# A nanobody against an MBL fold metallo-hydrolase

The starting design is a nanobody (VHH) that sits on a patch made mostly of loops on its target, an MBL fold metallo-hydrolase from Thermodesulfobium. Every structure and binding outcome here is computed rather than measured.

The target sequence: MEIKTFSVGIFAANCYIVEFDNKGVAIIDPGDEEDKISKELDGKNLKWILLTHGHADHIMGVNSLKNKYNPKVIASIKEKEIIENPELNLSKQFGFSYRVSADLYVQEGIINLDDYRVQILETPGHTPGSVIYIIENYMFTGDTLFKDSIGRTDLPGGDKISMKKTLEKLYKIETDYTVLPGHGPSTSLKYEQKNNPYFFLDL

The starting nanobody: QVQLQESGGGLVQAGGSLRLSCAASGSVTSNDPMGWYRQAPGKQREFVAISRLELTLYAGSVKGRFTISRDNAKNTVYLQMNSLEPEDTAVYYCNVDMYTPEYWGQGTQVTVSA

Folding the sequences together gives this model.
Amino acid sequence: MEIKTFSVGIFAANCYIVEFDNKGVAIIDPGDEEDKISKELDGKNLKWILLTHGHADHIMGVNSLKNKYNPKVIASIKEKEIIENPELNLSKQFGFSYRVSADLYVQEGIINLDDYRVQILETPGHTPGSVIYIIENYMFTGDTLFKDSIGRTDLPGGDKISMKKTLEKLYKIETDYTVLPGHGPSTSLKYEQKNNPYFFLDL
Amino acid sequence: QVQLQESGGGLVQAGGSLRLSCAASGSVTSNDPMGWYRQAPGKQREFVAISRLELTLYAGSVKGRFTISRDNAKNTVYLQMNSLEPEDTAVYYCNVDMYTPEYWGQGTQVTVSA
């Protein structure tokens, strides 16, 4: 499994292109710049789009990629209202209306992308339907966990109490993962459990 | 650890122009989204314009009249405001969004008289 990372769009959201050994491709959070993403897909089979959450800076490449490649779009059932509503996904306040529909709505548990196991953790706090995807030793945390920080909880649908419970859940994970966040540099879960102040501070 | 200093506000007649400046302290790079919001009396703060690398985004109400530009050597963003209208009267705030934390300037008053 090979992962390429692109910081895309005006808000510098991380888009992850995951190429599986069978040449199938999943994209996590295609936030913008679909022409740049498409160059990386030359000769490859884009099969899935996985959304960590529904804010505009993580979703604005979805519809163009759907039209061009016809992948299955996957999102949490708890994020449906946000991805479908330009006011809730914050696209409207930036001067446009953008909306997405998923083809498969998921919840906590495990799904399979062909032969590849994807574990889904429900991690509300930044948004009600924020999820973390775990594939092999990689944890795609969206805007829940960053290096040395966490996602803000003061936007519509954000919730400090939910984030605190999410962090308690993440603190209890004993397996170390490479953390691939929605913004900023990669980190590891063990590093964050030891060093991230938000695991130890009241929200 | 980022400080933002706005300047260039003032009083101008309708149809006039102003140029706002915002100087950022040393940790900001061209990869960090940086821009302008405004707040009129009794209203919520609203987005105006933002810049990152070669990308720009404008609120619909200012598109075509306002231009954001950036001098990365000086860590400074500018807002050129043309064809000003009384409805543009507000405190203009500089913003740097480093995903967390988000930094704000103190604001600069722009007043457009009829």
């Amino acid at each position: 499994m090979e992962i390429k990372t692109f910081s895309v769009g005006i808000f510098a959201a991380n888009c992850y292109i995951v190429e599986f050994d069978n040449k199938g491709v999943a994209i996590i959070d295609p936030g913008d710049e679909e022409d740049k993403i498409s160059k990386e897909l030359d000769g490859k089979n884009l099969k899935w789009i996985l959304l960590t959450h529904g804010h505009a800076d993580h979703i604005m490449g979805v519809n163009s990629l759907k039209n061009k490649y016809n992948p299955k779009v996957i999102a949490s059932i708890k994020e449906k209202e946000i991805i479908e509503n330009p006011e809730l996904n914050l696209s409207k306040q930036f001067g446009f209306s953008y909306r997405v529909s998923a083809d498969l709505y998921v919840q906590e548990g495990i799904i399979n992308l062909d032969d590849y196991r994807v574990q889904i953790l429900e991690t509300p706090g930044h948004t009600p339907g924020s999820v973390i995807y775990i594939i092999e030793n990689y944890m795609f945390t969206g805007d829940t966990l960053f290096k040395d920080s966490i996602g803000r909880t003061d936007l519509p649908g954000g919730d400090k109490i939910s984030m605190k419970k999410t962090l308690e859940k993440l603190y209890k994970i004993e397996t170390d993962y490479t953390v691939l966040p929605g913004h900023g540099p990669s980190t590891s879960l063990k590093y964050e459990q030891k060093n991230n102040p938000y695991f130890f501070l009241d929200l | 650890q980022v400080q933002l200093q706005e300047s260039g506000g003032g009083l101008v007649q309708a149809g006039g122009s102003l140029r706002l400046s915002c100087a950022a302290s040393g940790s900001v790079t061209s990869n960090d989204p940086m821009g302008w919001y405004r707040q009129a009396p009794g209203k919520q703060r609203e987005f105006v314009a933002i810049s990152r690398l070669e990308l720009t985004l404008y609120a619909g109400s200012v598109k075509g009249r306002f231009t954001i530009s950036r001098d990365n050597a000086k860590n400074t963003v500018y807002l050129q405001m043309n064809s000003l209208e009384p409805e543009d009267t507000a405190v203009y705030y500089c913003n740097v969004d480093m995903y967390t934390p988000e930094y704000w300037g103190q604001g600069t008053q722009v007043t457009v008289s009829a």

Numbering runs sequentially along each chain, not by an antibody scheme. In the binder's CDR2 loop, Ile50, Arg52, Leu55 and Leu57 gather around the target stretch from Gly9 to Ala12, with Arg52 hydrogen bonding to target Ser7 and the Gly9 backbone. Pro33 in CDR1 rests on target Phe11, while Leu57 and framework Phe47 meet target Phe94. In CDR3, Tyr99 lies against target Phe146 and His183, Thr100 also touches Phe146, and Glu102 forms a salt bridge with target Arg152. Each variant is made from the best design so far, the working design, and compared with it.

1. What happens with three swaps at once, Pro33→Ile in CDR1, Leu55→Lys in CDR2 and Pro101→Gly in CDR3? Predicted binding is improved, and all three enter the working design. Lys55 keeps leucine's packing against target Gly9 and Ile10 and adds a salt bridge to target Glu33. Binder Ile33 still meets target Phe11, and position 101 makes no lasting contact either way. Binder Glu102 gains packing with target Arg152, while Arg52 lets go of target Ser7 and Leu57 of target Ile10. The new charge pair plausibly helps, but this variant cannot apportion the credit.

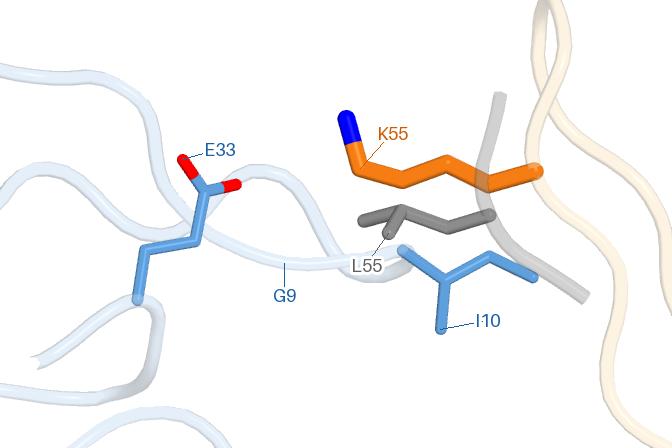
Leu55→Lys beside target Gly9, Ile10 and Glu33, with the old side chain gray, the new one orange and target residues blue. Only one of the repeated predictions is pictured each time, with dashes for its possible hydrogen bonds; the text goes by what most predictions agree on, which may be fewer bonds.

2. Does Thr56→Ile in CDR2 make a difference? Predicted binding is essentially unchanged, and the working design stays. Both side chains only graze target Ile10, so the more hydrophobic one probably has little target surface to bury.

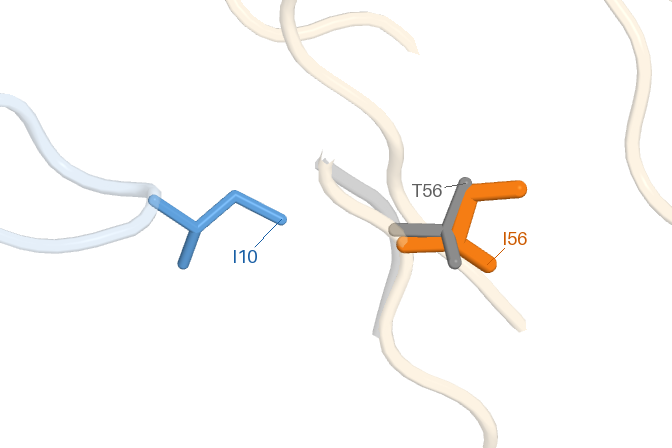
Thr56→Ile with target Ile10.

3. What if Thr56→Ile comes together with Met98→Arg in CDR3? The pair is predicted to strengthen binding, and both swaps are kept. Position 56 still just brushes target Ile10, and neither methionine nor arginine at 98 holds a steady contact. Since Ile56 alone is neutral, the gain seems to need Arg98, alone or in combination, though the contacts do not show why.

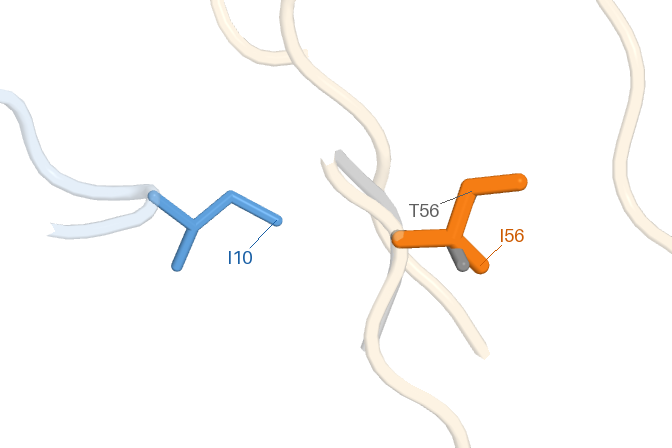
Thr56→Ile near target Ile10.

4. How does a shorter acid fare in CDR3, with Glu102→Asp? The swap is predicted to be neutral, so Glu102 remains. Aspartate gives up the packing against target Arg152 but preserves the salt bridge, which suggests that charge matters more here than length.

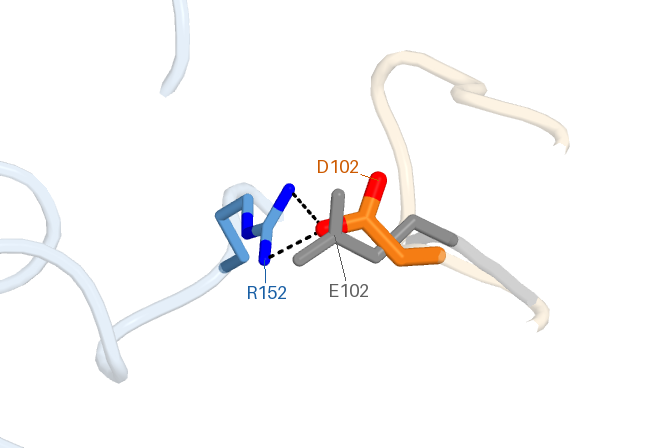
Glu102→Asp with target Arg152.

5. What does Lys55→Ala do in CDR2? It is predicted to weaken binding greatly. Alanine still touches target Ile10 but reaches neither Gly9 nor Glu33. Lysine appears to do two jobs, packing with its hydrocarbon stem and pairing with the target's acid at its tip, and a methyl group replaces little of that.

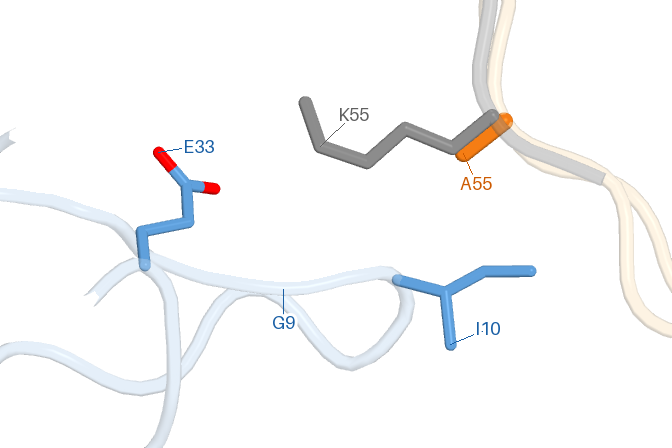
Lys55→Ala among target Gly9, Ile10 and Glu33.

6. What follows from Arg52→Ile in CDR2 with Tyr99→Phe in CDR3? This variant is far inferior by the score. In the working design, Arg52 hydrogen bonds to the target backbone at Gly9 and Ile10 and lies against Ile10 and Ala12, while Tyr99 covers target Phe146, His183 and Gly184. The variant cannot be placed reliably, so its contacts are unknown. An isoleucine side chain cannot make arginine's hydrogen bonds, a likely cost, but the tyrosine hydroxyl goes at the same time.

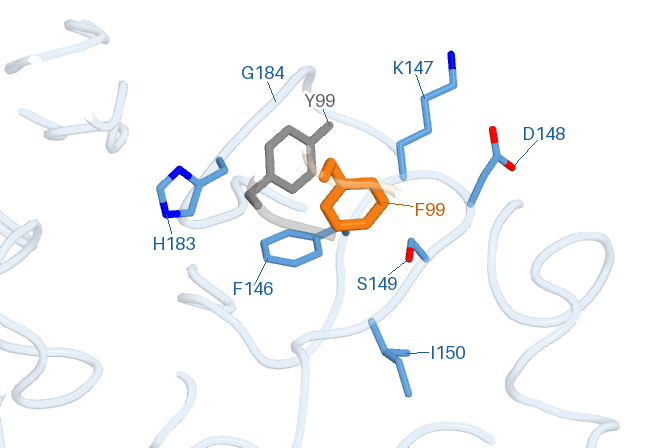
Tyr99→Phe, laid onto the working design's pose, with target residues including Phe146, His183 and Gly184.

7. And Leu57→Phe in CDR2 with Tyr99→Lys in CDR3? Predicted binding is sharply reduced. Leu57 normally fits against target Phe94 and Phe96, and Tyr99 against the target's Phe146 patch, but no dependable arrangement emerges for the variant. A bulkier residue may crowd the first site, or a flexible cation may suit the second poorly.

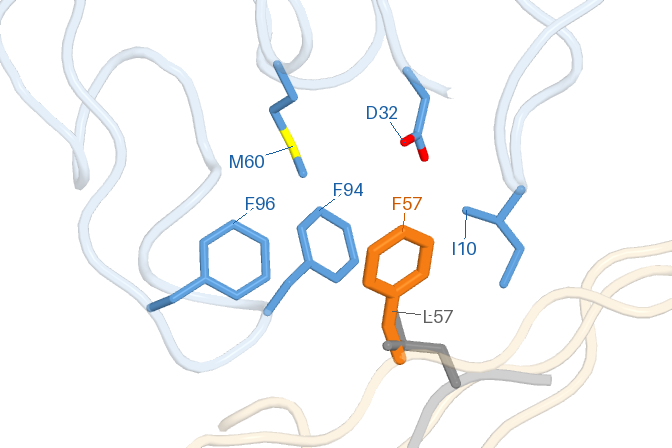
Leu57→Phe with target Ile10, Asp32, Met60, Phe94 and Phe96.

8. What if CDR1 returns to its original residue, through Ile33→Pro? The reversal is predicted to be deleterious. Either residue contacts target Phe11, but with proline, binder Arg52 trades its hydrogen bond to the target's Ile10 backbone for one to Ser7. Added packing of Lys55 with target Glu33, and of Tyr99 with target Pro185, does not compensate. This isolates a benefit from Ile33, perhaps through how it seats the target loop against CDR2.

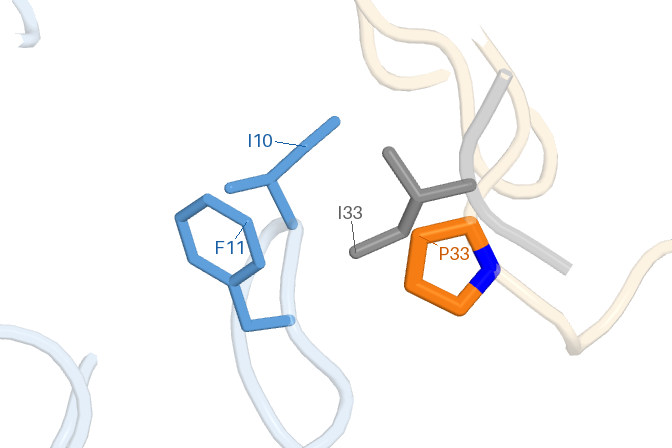
Ile33→Pro beside target Ile10 and Phe11.

9. How does CDR3 respond to Tyr99→Thr and Glu102→Pro? Together they are predicted to weaken binding severely. Thr99 retains target Phe146 and His183 but misses Gly184. Pro102 touches target Arg152 without a salt bridge, and binder Asp97 forms one instead. That substitute is evidently not enough, and the missing ring, the missing acid and proline's constraint on the backbone could each contribute.

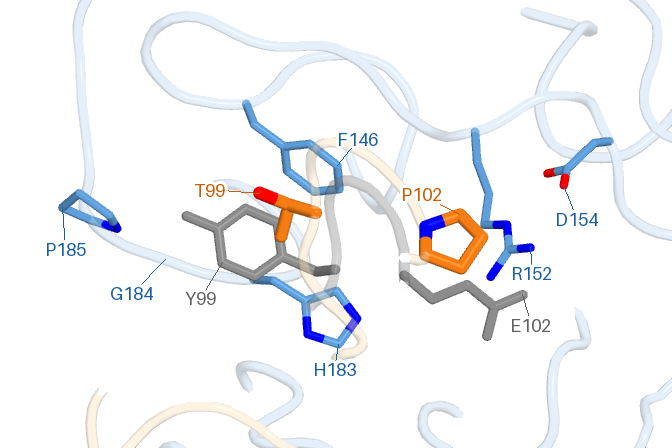
Tyr99→Thr and Glu102→Pro with target residues including Phe146, Arg152, His183 and Gly184.

10. What comes of a much larger side chain in CDR2, with Ser51→Tyr? The variant is inferior by the score. Tyrosine, like serine, only skims target Ile10. Meanwhile binder Arg52 loses its hydrogen bond to that residue's backbone, and binder Glu102 comes near the like charge of target Asp154. The extra bulk seems to shift the fit without adding useful contact.

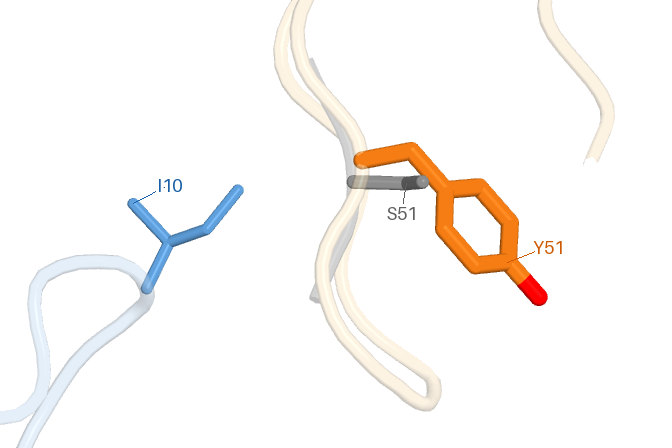
Ser51→Tyr next to target Ile10.

11. What about two conservative swaps, Ile56→Val in CDR2 and Tyr99→Phe in CDR3? Predicted binding is reduced. Position 56 stays at the fringe of target Ile10. Phe99 keeps target Phe146 and His183 but loses Gly184, and binder Arg52 loses its bond to the target's Ile10 backbone. Given the earlier indifference to threonine or isoleucine at 56, the missing hydroxyl is the likelier cause, although it is not isolated.

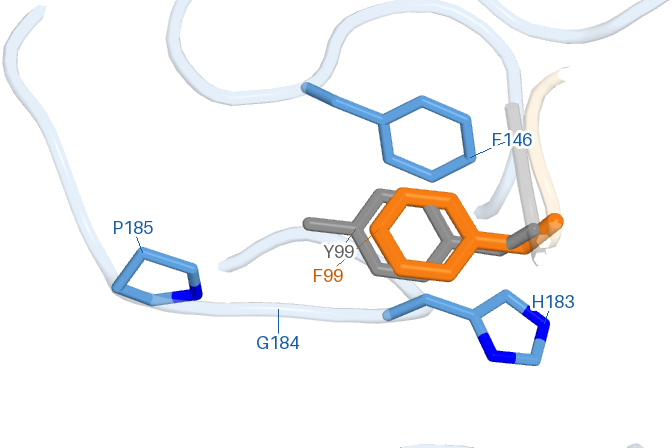
Tyr99→Phe with target Phe146, His183, Gly184 and Pro185.

12. Where do Ser51→Gly and Lys55→His in CDR2, plus Glu102→Tyr in CDR3, lead? The combination is predicted to be deleterious. Gly51 remains marginal to target Ile10, His55 still lies against target Gly9 and Ile10, and Tyr102 leans on target Arg152. The salt bridges to target Glu33 and Arg152 are both gone, however, suggesting that packing alone does not replace them. Glycine may also loosen the loop.

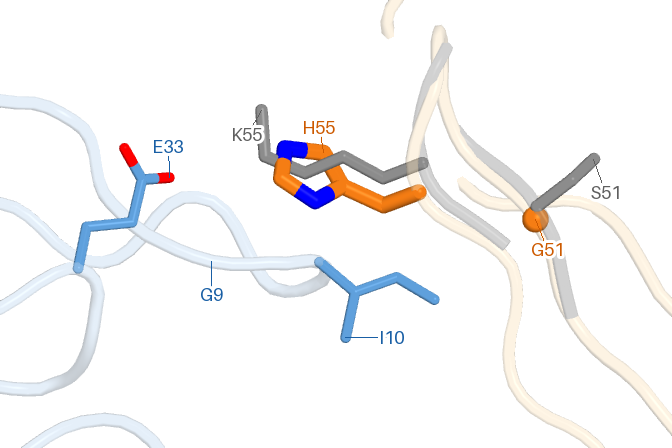
Lys55→His and Ser51→Gly near target Gly9, Ile10 and Glu33.

13. What is the effect of one swap in each CDR, Ile33→Asn, Lys55→Ile and Asp97→Glu? They are predicted to weaken binding. Polar Asn33 makes only glancing contact with target Ile10 and Phe11. Ile55 keeps the packing with target Gly9 and Ile10 but cannot pair with Glu33. Binder Arg52 loses its bond to the target's Ile10 backbone, and Leu57 leaves target Phe94. Glu97 turns a faint contact with target Arg152 into a salt bridge, but the losses apparently outweigh it.

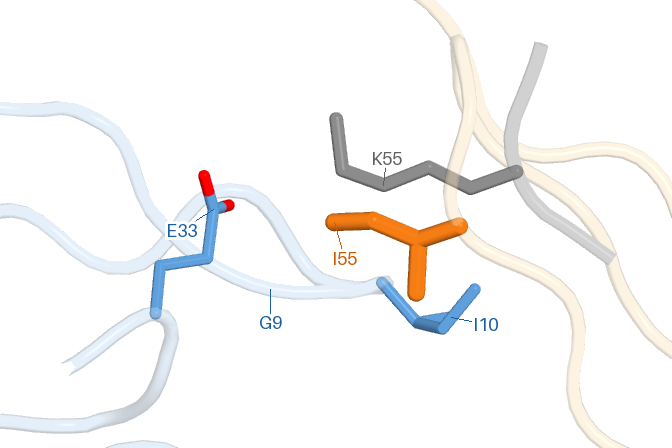
Lys55→Ile with target Gly9, Ile10 and Glu33.

14. How does Tyr99→Arg fare as the only swap in CDR3? Predicted binding is greatly reduced. Arginine hardly engages target Phe146, His183 and Gly184, where tyrosine packs, and binder Arg52 loses its backbone hydrogen bonds to both target Gly9 and Ile10. This patch seems to prefer a neutral aromatic ring to a long cation, and a poor fit here may unsettle CDR2 as well.

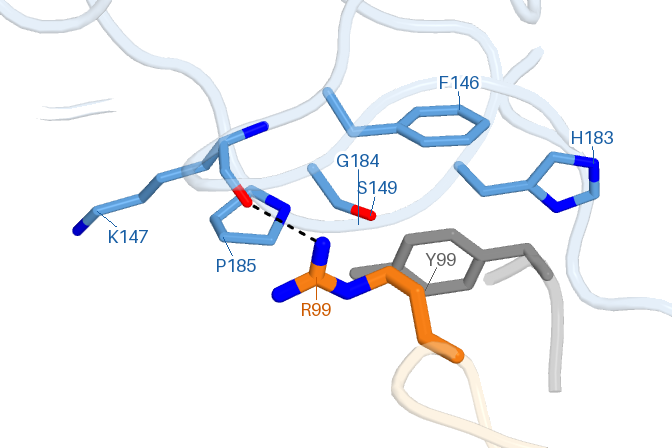
Tyr99→Arg among target residues including Phe146, His183 and Gly184.

15. What happens when an acid in CDR3 becomes hydrophobic, with Asp97→Leu? The swap is predicted to be beneficial and joins the working design. Aspartate only brushes target Arg152, whereas leucine settles against target Phe11, and binder Ile50 gains contact with target Phe94. The likely advantage is that an underused charge, costly to shield from water, gives way to nonpolar surface against an aromatic ring.

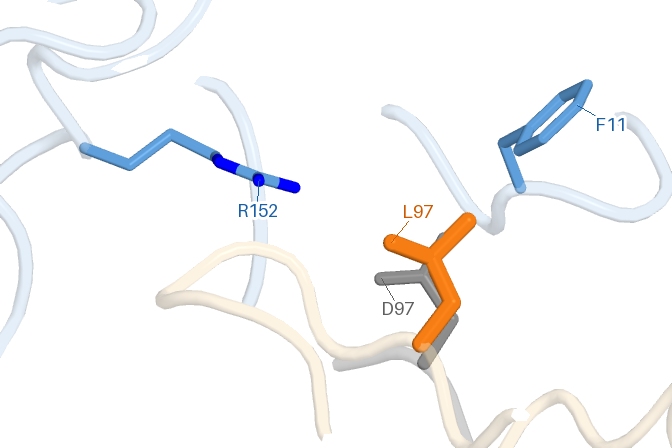
Asp97→Leu with target Phe11 and Arg152.

16. What does Leu57→Pro do to CDR2? The result is far inferior by the score. Leucine spans target Phe94 and Phe96, while the proline variant has no trustworthy placement. Proline has less reach and no backbone NH, so it may both remove hydrophobic contact and distort this part of the binder.

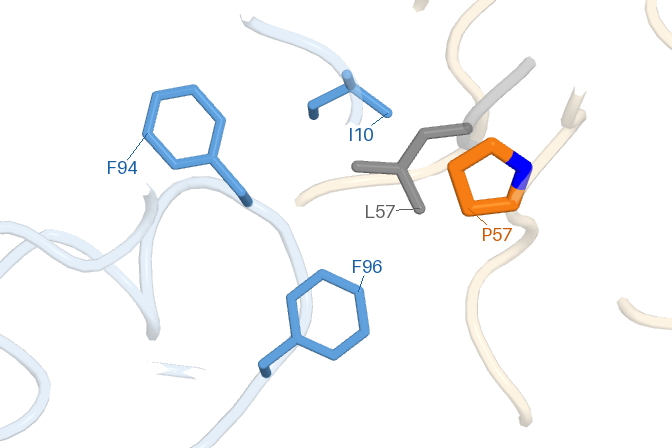
Leu57→Pro beside target Ile10, Phe94 and Phe96.

17. What about two polar replacements, Leu57→His in CDR2 and Tyr99→Asn in CDR3? They are predicted to be strongly deleterious. His57 keeps target Phe96 but exchanges packing against Phe94 for a hydrogen bond to its backbone. Asn99 keeps target Phe146 and His183, hydrogen bonds to the latter, and loses Gly184. Polar groups must shed water to form such bonds, so they probably repay less than the packing they replace.

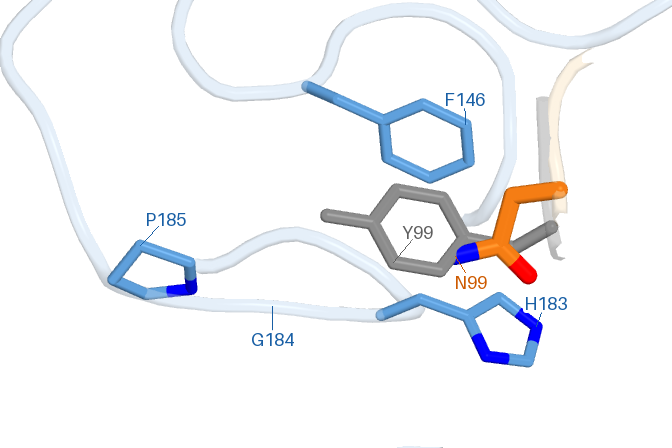
Tyr99→Asn with target Phe146, His183, Gly184 and Pro185.

18. How do Arg52→Glu in CDR2 and Glu102→Pro in CDR3 play out? Predicted binding is steeply reduced, and the variant's position on the target is uncertain. Glutamate cannot donate the hydrogen bonds that Arg52 gives to the target's Gly9 and Ile10 backbone. Proline removes an acid near target Asp154, but also the salt-bridge partner of target Arg152. Either swap could account for the drop.

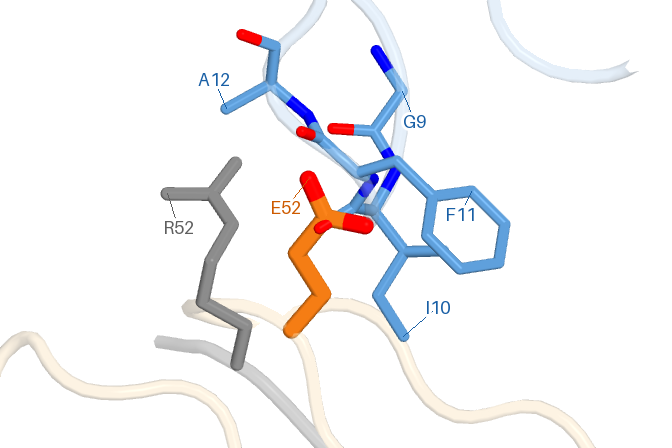
Arg52→Glu, laid onto the working design's pose, with target Gly9, Ile10, Phe11 and Ala12.

The best design overall is variant 15, which carries Pro33→Ile, Leu55→Lys, Thr56→Ile, Asp97→Leu, Met98→Arg and Pro101→Gly. It is far superior to the start by the score, and its interface is predicted with confidence.

Its sequence: QVQLQESGGGLVQAGGSLRLSCAASGSVTSNDIMGWYRQAPGKQREFVAISRLEKILYAGSVKGRFTISRDNAKNTVYLQMNSLEPEDTAVYYCNVLRYTGEYWGQGTQVTVSA

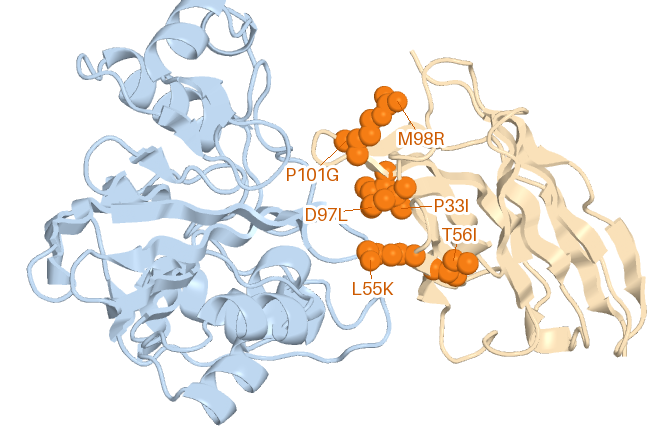
The whole final complex, with the target pale blue, the binder pale orange and side chains that differ from the start as orange spheres.

What, then, does this target want from a binder? The predictions favor nonpolar cover for its hydrophobic loops. Binder Ile33 and Leu97 meet target Phe11, and single swaps support each over its starting residue. Leu57 lies against target Phe94 and Phe96. Ile50 contacts target Ile10, Phe11 and Phe94, and Phe47 contacts target Gln93 and Phe94, though neither binder position is tested. At the target's Phe146, His183 and Gly184, the favored partner is tyrosine at 99.

Around that packing, the predictions favor well-placed charges: a long cation at 55 that reaches target Glu33, and an acid of either length at 102 for target Arg152. Arginine at 52 supplies hydrogen bonds to the target backbone, although the evidence for its importance comes from combined swaps and shifted contacts. Arg98 seems worth keeping for reasons the contacts leave open, while Ile56 and Gly101 have no demonstrated benefit of their own.

The predictions argue against proline at 33 or 57, tyrosine's bulk at 51, trimming 55 to alanine and putting arginine at 99. They also discourage giving up established packing for a new hydrogen bond or salt bridge, since such additions do not rescue predicted binding in the variants that make that trade.